# Reshaping an antibody against a Weissella RNase H domain protein

The target is an RNase H type-1 domain-containing protein from Weissella.

Target sequence: MIFKIYVDAATRGQNGPSSAGVLILTQQQQFQFKRSLPEMNNHLAEFKAMAFALECVANMAQADDTLMLNGDSKIVIDALSKGYAKHFMDELRHINTQLEPYANVIVNWIPEKQNHGAHQLAQQALPPL

Starting antibody Fv, with each chain numbered sequentially: VH: QVQLQQSGPRLVRPSQTLSLTCAISGDSVSRNNLAWSWIRQSPSRGLEWLGRTYYDSEWKNEYAVSVKSRITVNPDTSRNQFTLQLNSVTPEDTALYYCARSGLRVLPHMLKYWGQGTLVTVSS VL: QSALTQPASVSGSPGQSITISCTGTSSDIAGNGYVTWYQQHPDKAPKVLLYYVDERLSGVSSRFSGSKSGNTASLTISGLQAEDQADYHCSSPADNELLVFGGGTKLTVL

Modelled complex:
């Protein structure tokens, strides 16, 4: 089975209250997840959102399924594709542990315009002002 | 599912070149963040990592110091395989040879998938 | 020329816990932290048990656990079972580009 996973984070400013939004598409169904995150750096929130997405899909996917990870964060997508994240190696290591069970993982960068579903879910999970 | 299938001759004479092939199914030899290794095993030395090939903007290799002057590991993208060549073999090169896949920068050197093994005897 | 030292053999009875050590240098285990443990039954290729010192491969029993202190990594098998009888190998990257194995440990279940 193929799981199309869309991930986005939201942070007020470059450092502040944060959240994650996750949209998972299968051939037959759509699943929506969101989570509030503590105050943090916006790039850290992007890594935390990817980790949250992998938590969500772990309840659905089998080891021989294909995961298609889609996000608009170049820092996260480059880190997953290159296997290196200068300031976020601990976060990358955690994500790699979450990915270990799966034989087929595809990582795609997508423009923000193509990530509206995950973006809206992240916005909904930001704490009120 | 990822599978590695080995082939090649099982008897090689001293001073000749040992050549082995590892065919890959369920994956691509050029996939990012993966590395394709050769390992050998003998009673006297145990497991010995020989070298690897991987694609990172270009094809790259690393080789163990003990064999660096004699070894070549090459990818073949058209056949989705990779090969070992070990030149100028001696009886000390007699071993069970394995190919394996690991992560490169993600899960580095975690050899999760292995070929079935090929016992190569170097003898006159 | 293994850079990692393991005991040649270890034995235990069913239900006991045993520990296999893997000792290296500051240029591998102490410096890198990427210790991998393999189990190998006769006539079979090695299988990963643990990676990143203490992370279990998916499907590996929680009876297998790992730790590291200084230059020494340890594999502990609790609740020893007959099928645990096998060879056990540790490995560590050197500078993340080269890989070094231990000499291997034969575990006998009495």
């Amino acid at each position: 089975m193929i799981f199309k996973i869309y991930v986005d984070a939201a942070t007020r400013g470059q450092n502040g209250p944060s959240s994650a939004g996750v949209l998972i598409l299968t051939q037959q169904q759509q699943f929506q997840f969101k989570r509030s995150l503590p105050e943090m750096n916006n790039h850290l929130a992007e890594f935390k959102a990817m980790a949250f997405a992998l938590e969500c899909v772990a309840n659905m996917a089998q080891a021989d399924d294909t995961l298609m990870l889609n996000g608009d964060s170049k820092i996260v997508i480059d880190a997953l594709s290159k296997g290196y994240a200068k300031h976020f190696m601990d976060e990358l290591r955690h994500i790699n542990t979450q990915l270990e069970p799966y034989a087929n993982v595809i990582v795609n960068w997508i423009p923000e315009k193509q990530n509206h579903g995950a973006h809206q879910l992240a916005q909904q999970a930001l704490p009120p002002l | 599912q990822v599978q590695l299938q080995q082939s090649g001759p099982r008897l090689v004479r001293p001073s000749q070149t040992l050549s082995l092939t590892c065919a890959i199914s369920g994956d691509s030899v050029s996939r990012n963040n993966l590395a394709w290794s050769w390992i050998r095993q003998s009673p006297s030395r145990g497991l010995e990592w020989l070298g690897r090939t991987y694609y990172d903007s270009e094809w790259k290799n690393e080789y163990a110091v003990s064999v660096k002057s004699r070894i070549t590991v090459n990818p073949d993208t058209s056949r989705n395989q990779f090969t070992l060549q070990l030149n100028s073999v001696t009886p000390e090169d007699t071993a069970l040879y394995y190919c394996a896949r690991s992560g490169l920068r993600v899960l580095p050197h975690m050899l999760k998938y292995w070929g079935q093994g090929t016992l190569v005897t170097v003898s006159s | 020329q293994s850079a990692l030292t393991q005991p040649a053999s270890v034995s235990g009875s069913p239900g006991q816990s045993i520990t296999i050590s893997c000792t290296g240098t500051s240029s591998d285990i102490a410096g890198n932290g990427y210790v991998t443990w393999y189990q190998q039954h006769p006539d079979k290729a090695p299988k990963v048990l643990l990676y990143y010192v203490d992370e279990r491969l998916s499907g590996v029993s929680s009876r297998f656990s790992g730790s590291k202190s200084g230059n020494t990594a340890s594999l502990t098998i609790s609740g020893l079972q007959a099928e645990d009888q096998a060879d056990y190998h540790c490995s560590s990257p050197a500078d993340n580009e080269l890989l070094v194995f231990g000499g291997g440990t034969k575990l006998t279940v009495l």

Every structure and outcome here is a computer prediction, not a laboratory measurement.

## 1. VL S58I

In CDR-L2, VL S58 hydrogen-bonds through its backbone to target E100 and rests against P101. Does isoleucine make binding tighter or looser?

Looser, by prediction, so the parent sequence stands. No reliable pose emerges, perhaps because a branched side chain crowds this close approach.

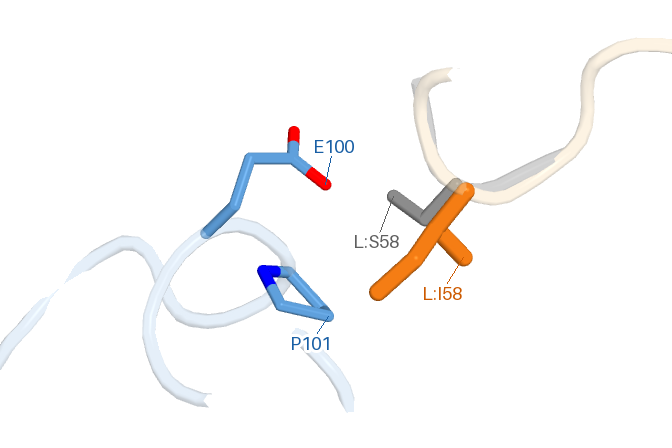
VL S58I overlaid on the parent pose near target E100 and P101, with the old side chain gray, the new one orange and the target blue. Throughout, dashed lines are the polar contacts of just the one model drawn; the text goes by what most predictions agree on, which may be fewer bonds.

## 2. VL L57R

Next door, VL L57 lies against target E100. Does arginine sacrifice binding strength?

No, predicted strength improves, and this mutant becomes the parent sequence. The arginine only grazes E100, while VH M110 now packs against that glutamate. Positive charge near the acid may help even without a salt bridge.

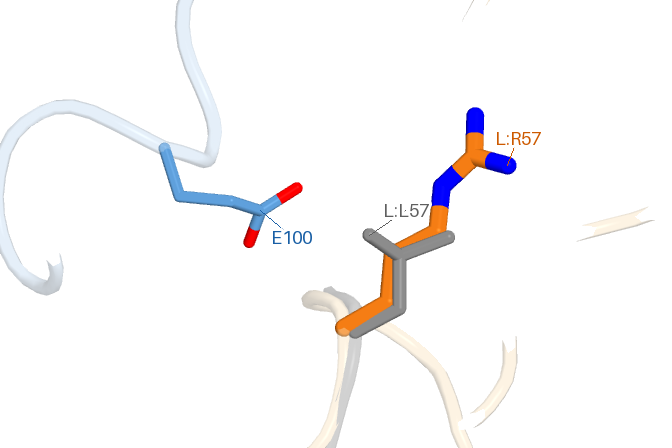
VL L57R beside target E100.

## 3. VH R101M, VL G33E and VL R56N

VH R101 in CDR-H3 hydrogen-bonds to the backbone of target A103. VL G33 has no stable contact, and VL R56 brushes target E100. Is this mutant worth synthesizing?

No, it is predicted to bind far worse. It finds no convincing pose. Methionine cannot replace arginine's hydrogen bond, though any of the mutations could contribute.

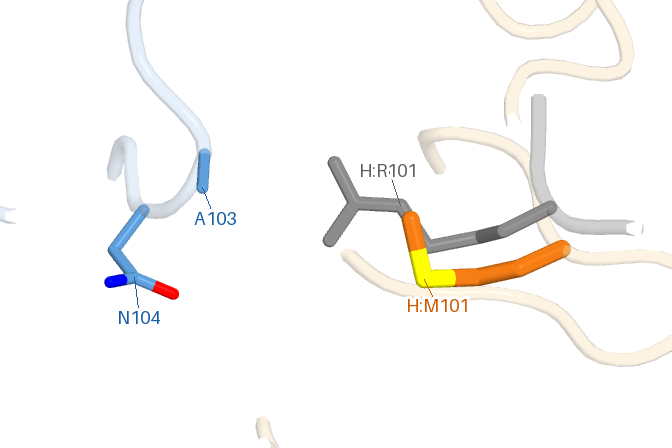
VH R101M near target A103 and N104.

## 4. VH V106I

VH V106 in CDR-H3 sits against N96 on a target helix. Should we keep the isoleucine or drop it?

Keep it: modelled binding improves, and it joins the parent sequence. VH I106 reaches target L99, while VH L107 picks up N96. The extra carbon probably makes a better hydrophobic fit.

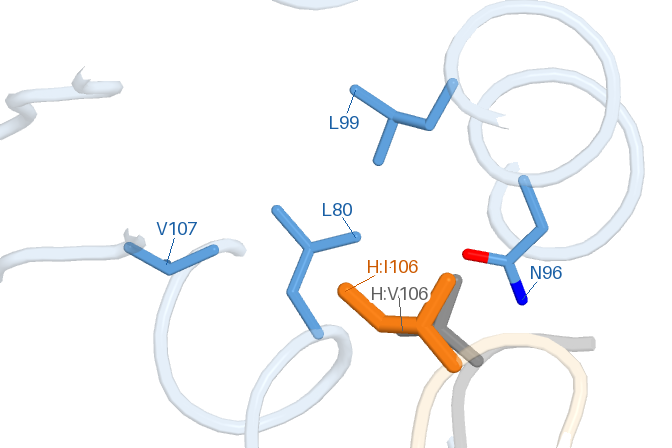
VH V106I among target L80, N96, L99 and V107.

## 5. VH G26M, R31L and Y113I

In CDR-H1, VH G26 and R31 skim target N104, with R31 also brushing target I106. VH Y113 leans on target A103. Would these mutations compromise the antibody's hold?

Yes, the computed hold weakens. VH M26 still skims N104, but L31 and I113 have no lasting contact. Lost tyrosine packing is one plausible cause.

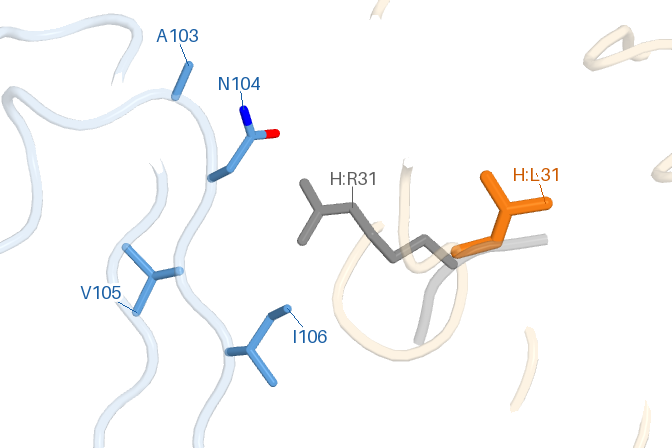
VH R31L near target A103, N104, V105 and I106.

## 6. VH R101I, VH R105S and VL Y52S

VH R101 bonds to target A103, and VH R105 lies along S81 and K82. VL Y52 covers target R93, N96 and T97, hydrogen-bonding to N96. Is replacing them a help or a hindrance?

A severe hindrance to predicted binding. No dependable pose remains, probably because the shorter side chains withdraw support from several patches at once.

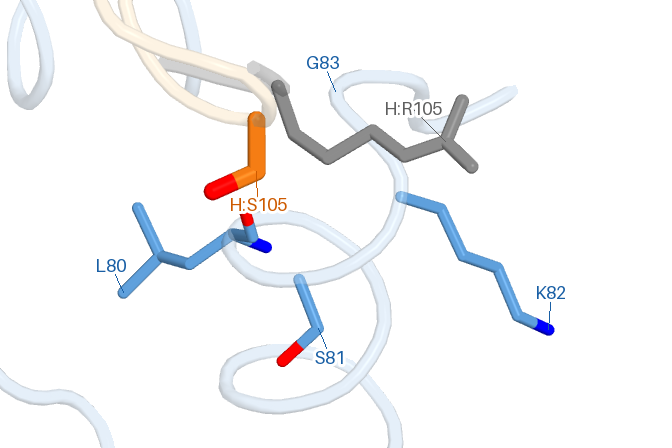
VH R105S overlaid on the parent pose beside target L80, S81, K82 and G83.

## 7. VH D56N

VH D56 in CDR-H2 makes no consistent target contact. Does its neutral counterpart bind more tightly or more loosely?

Much more loosely, in the prediction. The antibody adopts a different pose, with VH N56 hydrogen-bonded to the backbone of target V107. Asparagine's amide may encourage this arrangement at the original interface's expense.

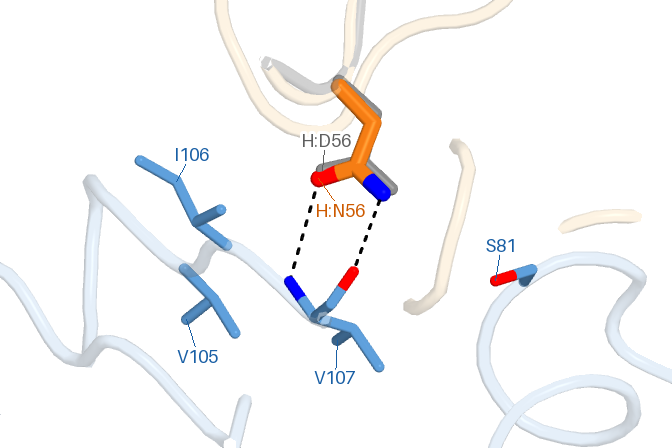
VH D56N near target S81, V105, I106 and V107, with the parent overlaid on the new pose.

## 8. VH K112H, VL G33Y and VL Y34Q

VH K112 forms a salt bridge with target E100 and hydrogen-bonds to its backbone. In CDR-L1, the VL G33 backbone now bonds to target R93, and VL Y34 grazes M89 and R93. Does this mutant sacrifice strength?

Yes, predicted strength falls sharply. VH H112 and VL Q34 disengage, while VL Y33 packs against R93. New bonds from VH R31 and R105 to the target backbone at A103 and S81 do not compensate. The lost salt bridge is a likely contributor.

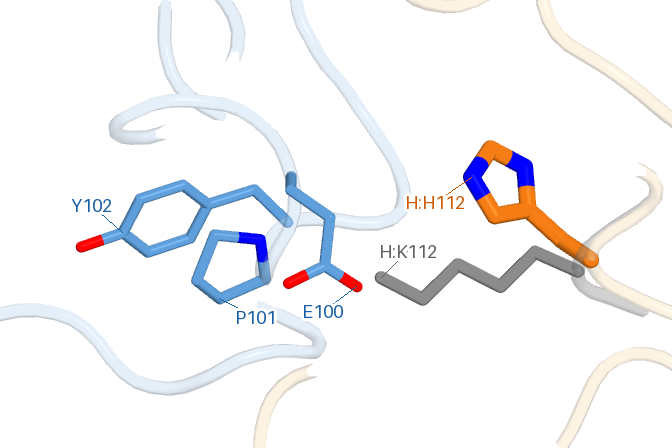
VH K112H beside target E100, P101 and Y102.

## 9. VH D27P, VL E55Q and VL R57L

VH D27 brushes target N104, VL E55 rests on T97, and VL R57 grazes E100. Is this combination worth making?

No, it is expected to bind worse. VH P27 and VL Q55 keep similar contacts, and VL L57 packs against E100 again. Undoing the helpful arginine may explain part of the decline.

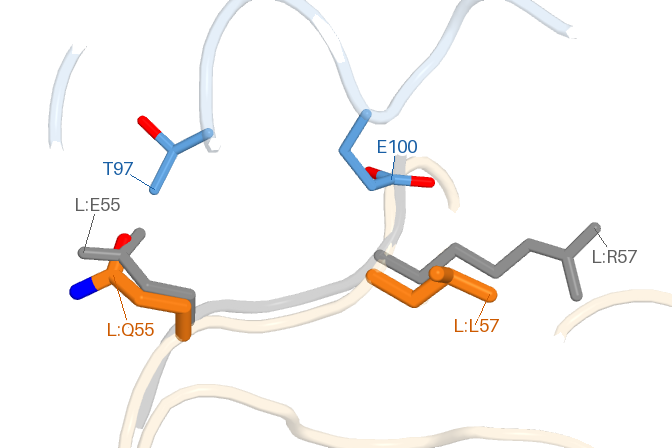
VL E55Q and R57L near target T97 and E100.

## 10. VH M110Y

VH M110 in CDR-H3 presses against target E100. Keep the tyrosine or drop it?

Drop it, as modelled binding suffers badly. Tyrosine retains the packing and adds a hydrogen bond to E100, so the contacts do not explain the loss. Its rigid ring might strain the loop.

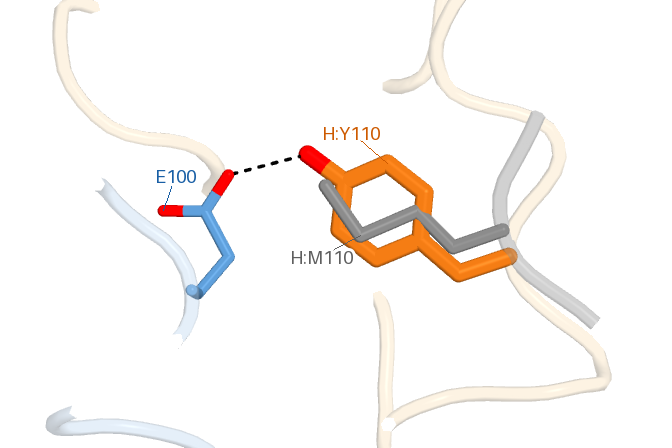
VH M110Y beside target E100.

## 11. VH D27H

VH D27 in CDR-H1 lightly touches target N104. Would histidine compromise the hold?

Unlikely: the predicted hold is about the same, and the parent sequence stays. Histidine packs against N104 and hydrogen-bonds to it, but this peripheral bond may merely replace one with water.

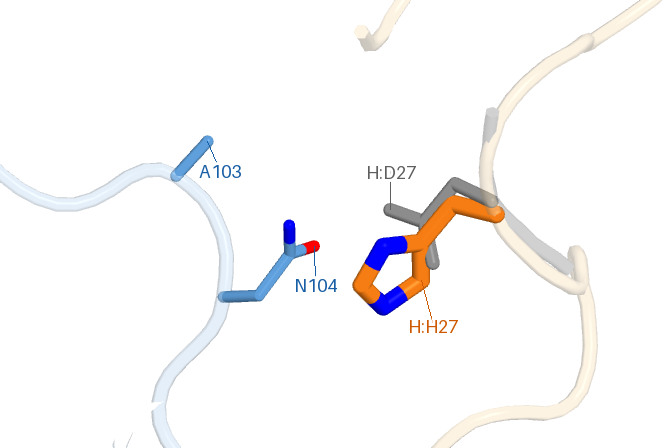
VH D27H near target A103 and N104.

## 12. VH R101L

VH R101, which bonds to the target A103 backbone, now changes alone. Is leucine a help, a hindrance or neither?

A major hindrance, by prediction. Leucine makes no stable contact and VH Y113 also leaves A103, although VL R57 gains a salt bridge to target E100. VH R101 probably anchors this side of CDR-H3.

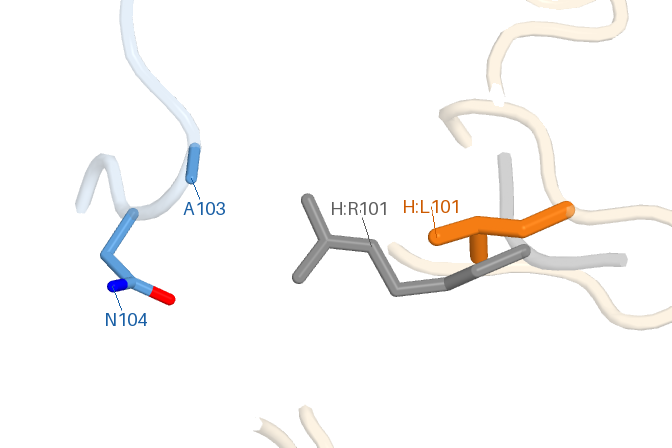
VH R101L beside target A103 and N104.

## 13. VL G33D

VL G33 hydrogen-bonds through its backbone to target R93. Does aspartate tighten or loosen binding?

It tightens predicted binding and enters the parent sequence. Yet VL D33 only grazes R93, and VH L107 leaves target N96, so direct contacts do not explain the gain. Attraction to the positive R93 might. The similarly acidic VL G33E came with the loss of VH R101, which could have masked any benefit.

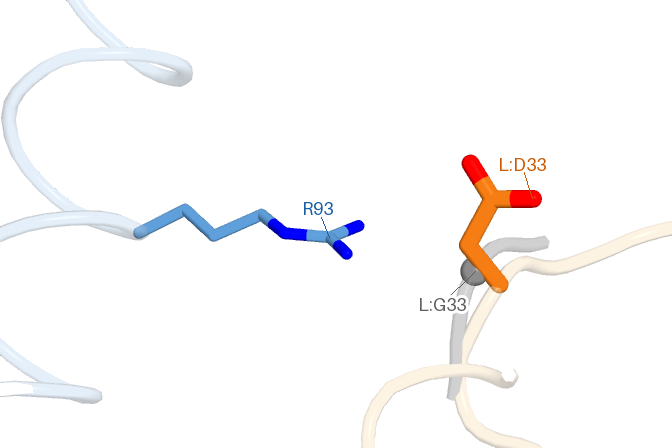
VL G33D beside target R93.

## 14. VH R31N, N33G and L34V

In CDR-H1, VH R31 skims target N104, VH N33 skims S81, and VH L34 has no regular contact. Do smaller residues sacrifice strength?

No, computed strength improves, and all three join the parent sequence. VH N31 still brushes N104, G33 and V34 make no stable contact, and VH L107 regains target N96. A trimmer loop may let CDR-H3 settle, but no single mutation can take credit.

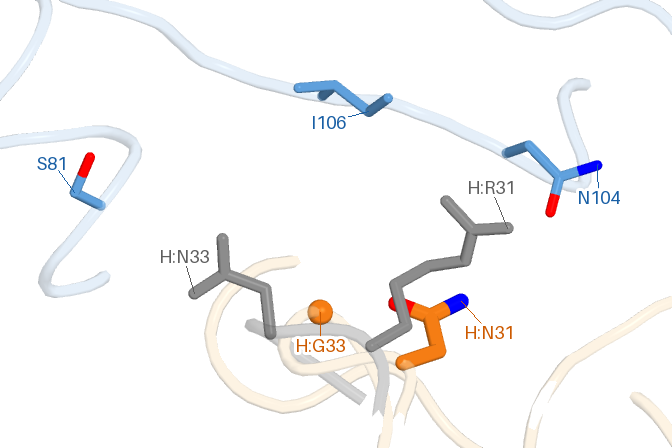
VH R31N and N33G near target S81, N104 and I106.

## 15. VH I106N, VL Y52D and VL S58I

VH I106 meets target L99, VL Y52 grips R93, N96 and T97, and VL S58 holds E100 and P101. Does this mutant merit synthesis?

No, its predicted binding is far worse. No clear pose forms. Losing hydrophobic and aromatic packing probably compounds the harm that VL S58I does alone.

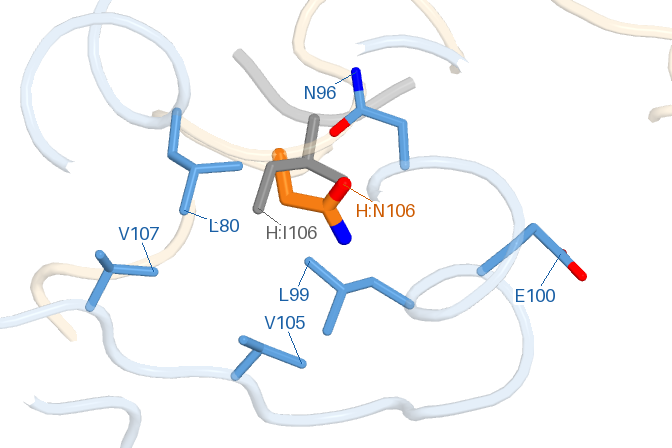
VH I106N among target L80, N96, L99, E100, V105 and V107.

## 16. VL Y51L

The framework residue VL Y51 lies across target T97 and E100. Should leucine stay or go?

It should go, since modelled binding drops steeply. Leucine hardly reaches E100, VL Y52 leaves T97, and VL S58 loses a hydrogen bond to E100. VH K112 gains a bond to the target P101 backbone and VL R57 a salt bridge to E100, but these apparently cannot replace the ring's broad support.

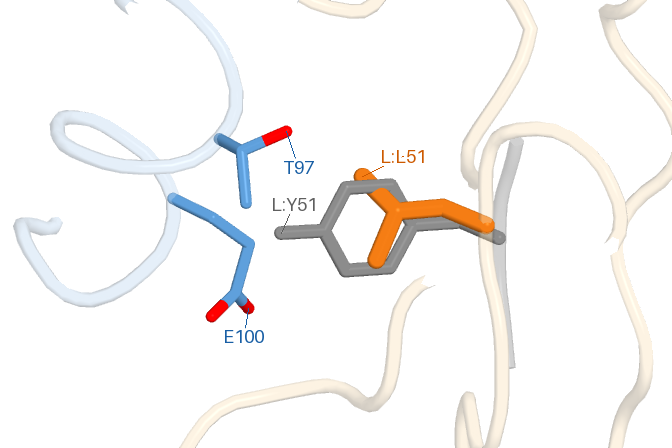
VL Y51L beside target T97 and E100.

## 17. VH R101G, VH L107Y and VL Y51H

VH R101 bonds to target A103, VH L107 contacts N96 and E100, and VL Y51 covers T97 and E100. Would this set compromise the hold?

Yes, severely, in the prediction. The mutant has no trustworthy pose. That fits the earlier sensitivity of VH R101 and VL Y51, leaving the effect of VH L107Y unknown.

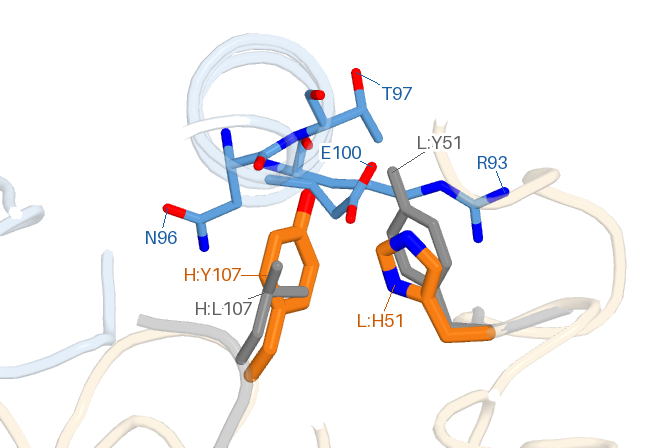
VH L107Y and VL Y51H overlaid on the parent pose near target R93, N96, T97 and E100.

## What this target wants

The best design is mutant 14, predicted to bind far better than the start. It carries VH R31N, N33G, L34V and V106I, plus VL G33D and L57R.

Final sequence: VH: QVQLQQSGPRLVRPSQTLSLTCAISGDSVSNNGVAWSWIRQSPSRGLEWLGRTYYDSEWKNEYAVSVKSRITVNPDTSRNQFTLQLNSVTPEDTALYYCARSGLRILPHMLKYWGQGTLVTVSS VL: QSALTQPASVSGSPGQSITISCTGTSSDIAGNDYVTWYQQHPDKAPKVLLYYVDERRSGVSSRFSGSKSGNTASLTISGLQAEDQADYHCSSPADNELLVFGGGTKLTVL

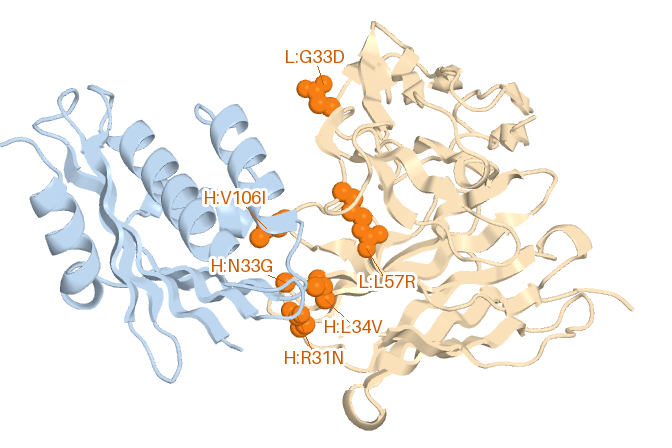
The final complex, with the target pale blue, the antibody pale orange and the side chains that differ from the start as orange spheres.

The predictions favor surrounding the target helix from R93 to E100. E100 takes a salt bridge from VH K112, packing from VH L107 and M110, and hydrogen bonds from the small VL S58. The aromatic VL Y51 and Y52 cover the helix, while the hydrophobic VH I106 reaches target L99.

Complementary charge also appears useful. VL D54 and E55 form salt bridges with target R93, with aspartate favored nearby at VL 33 and arginine near E100 at VL 57. Beyond this helix, VH R101 bonds to the target A103 backbone and VH R105 lies along S81 and K82. The smaller CDR-H1 residues are favored as a set.

The predictions argue against replacing VH R101 or VL Y51, putting isoleucine at VL 58 or tyrosine at VH 110, and neutralizing VH D56 to asparagine. They reward preserving these anchors and their fit more than simply adding a hydrogen bond.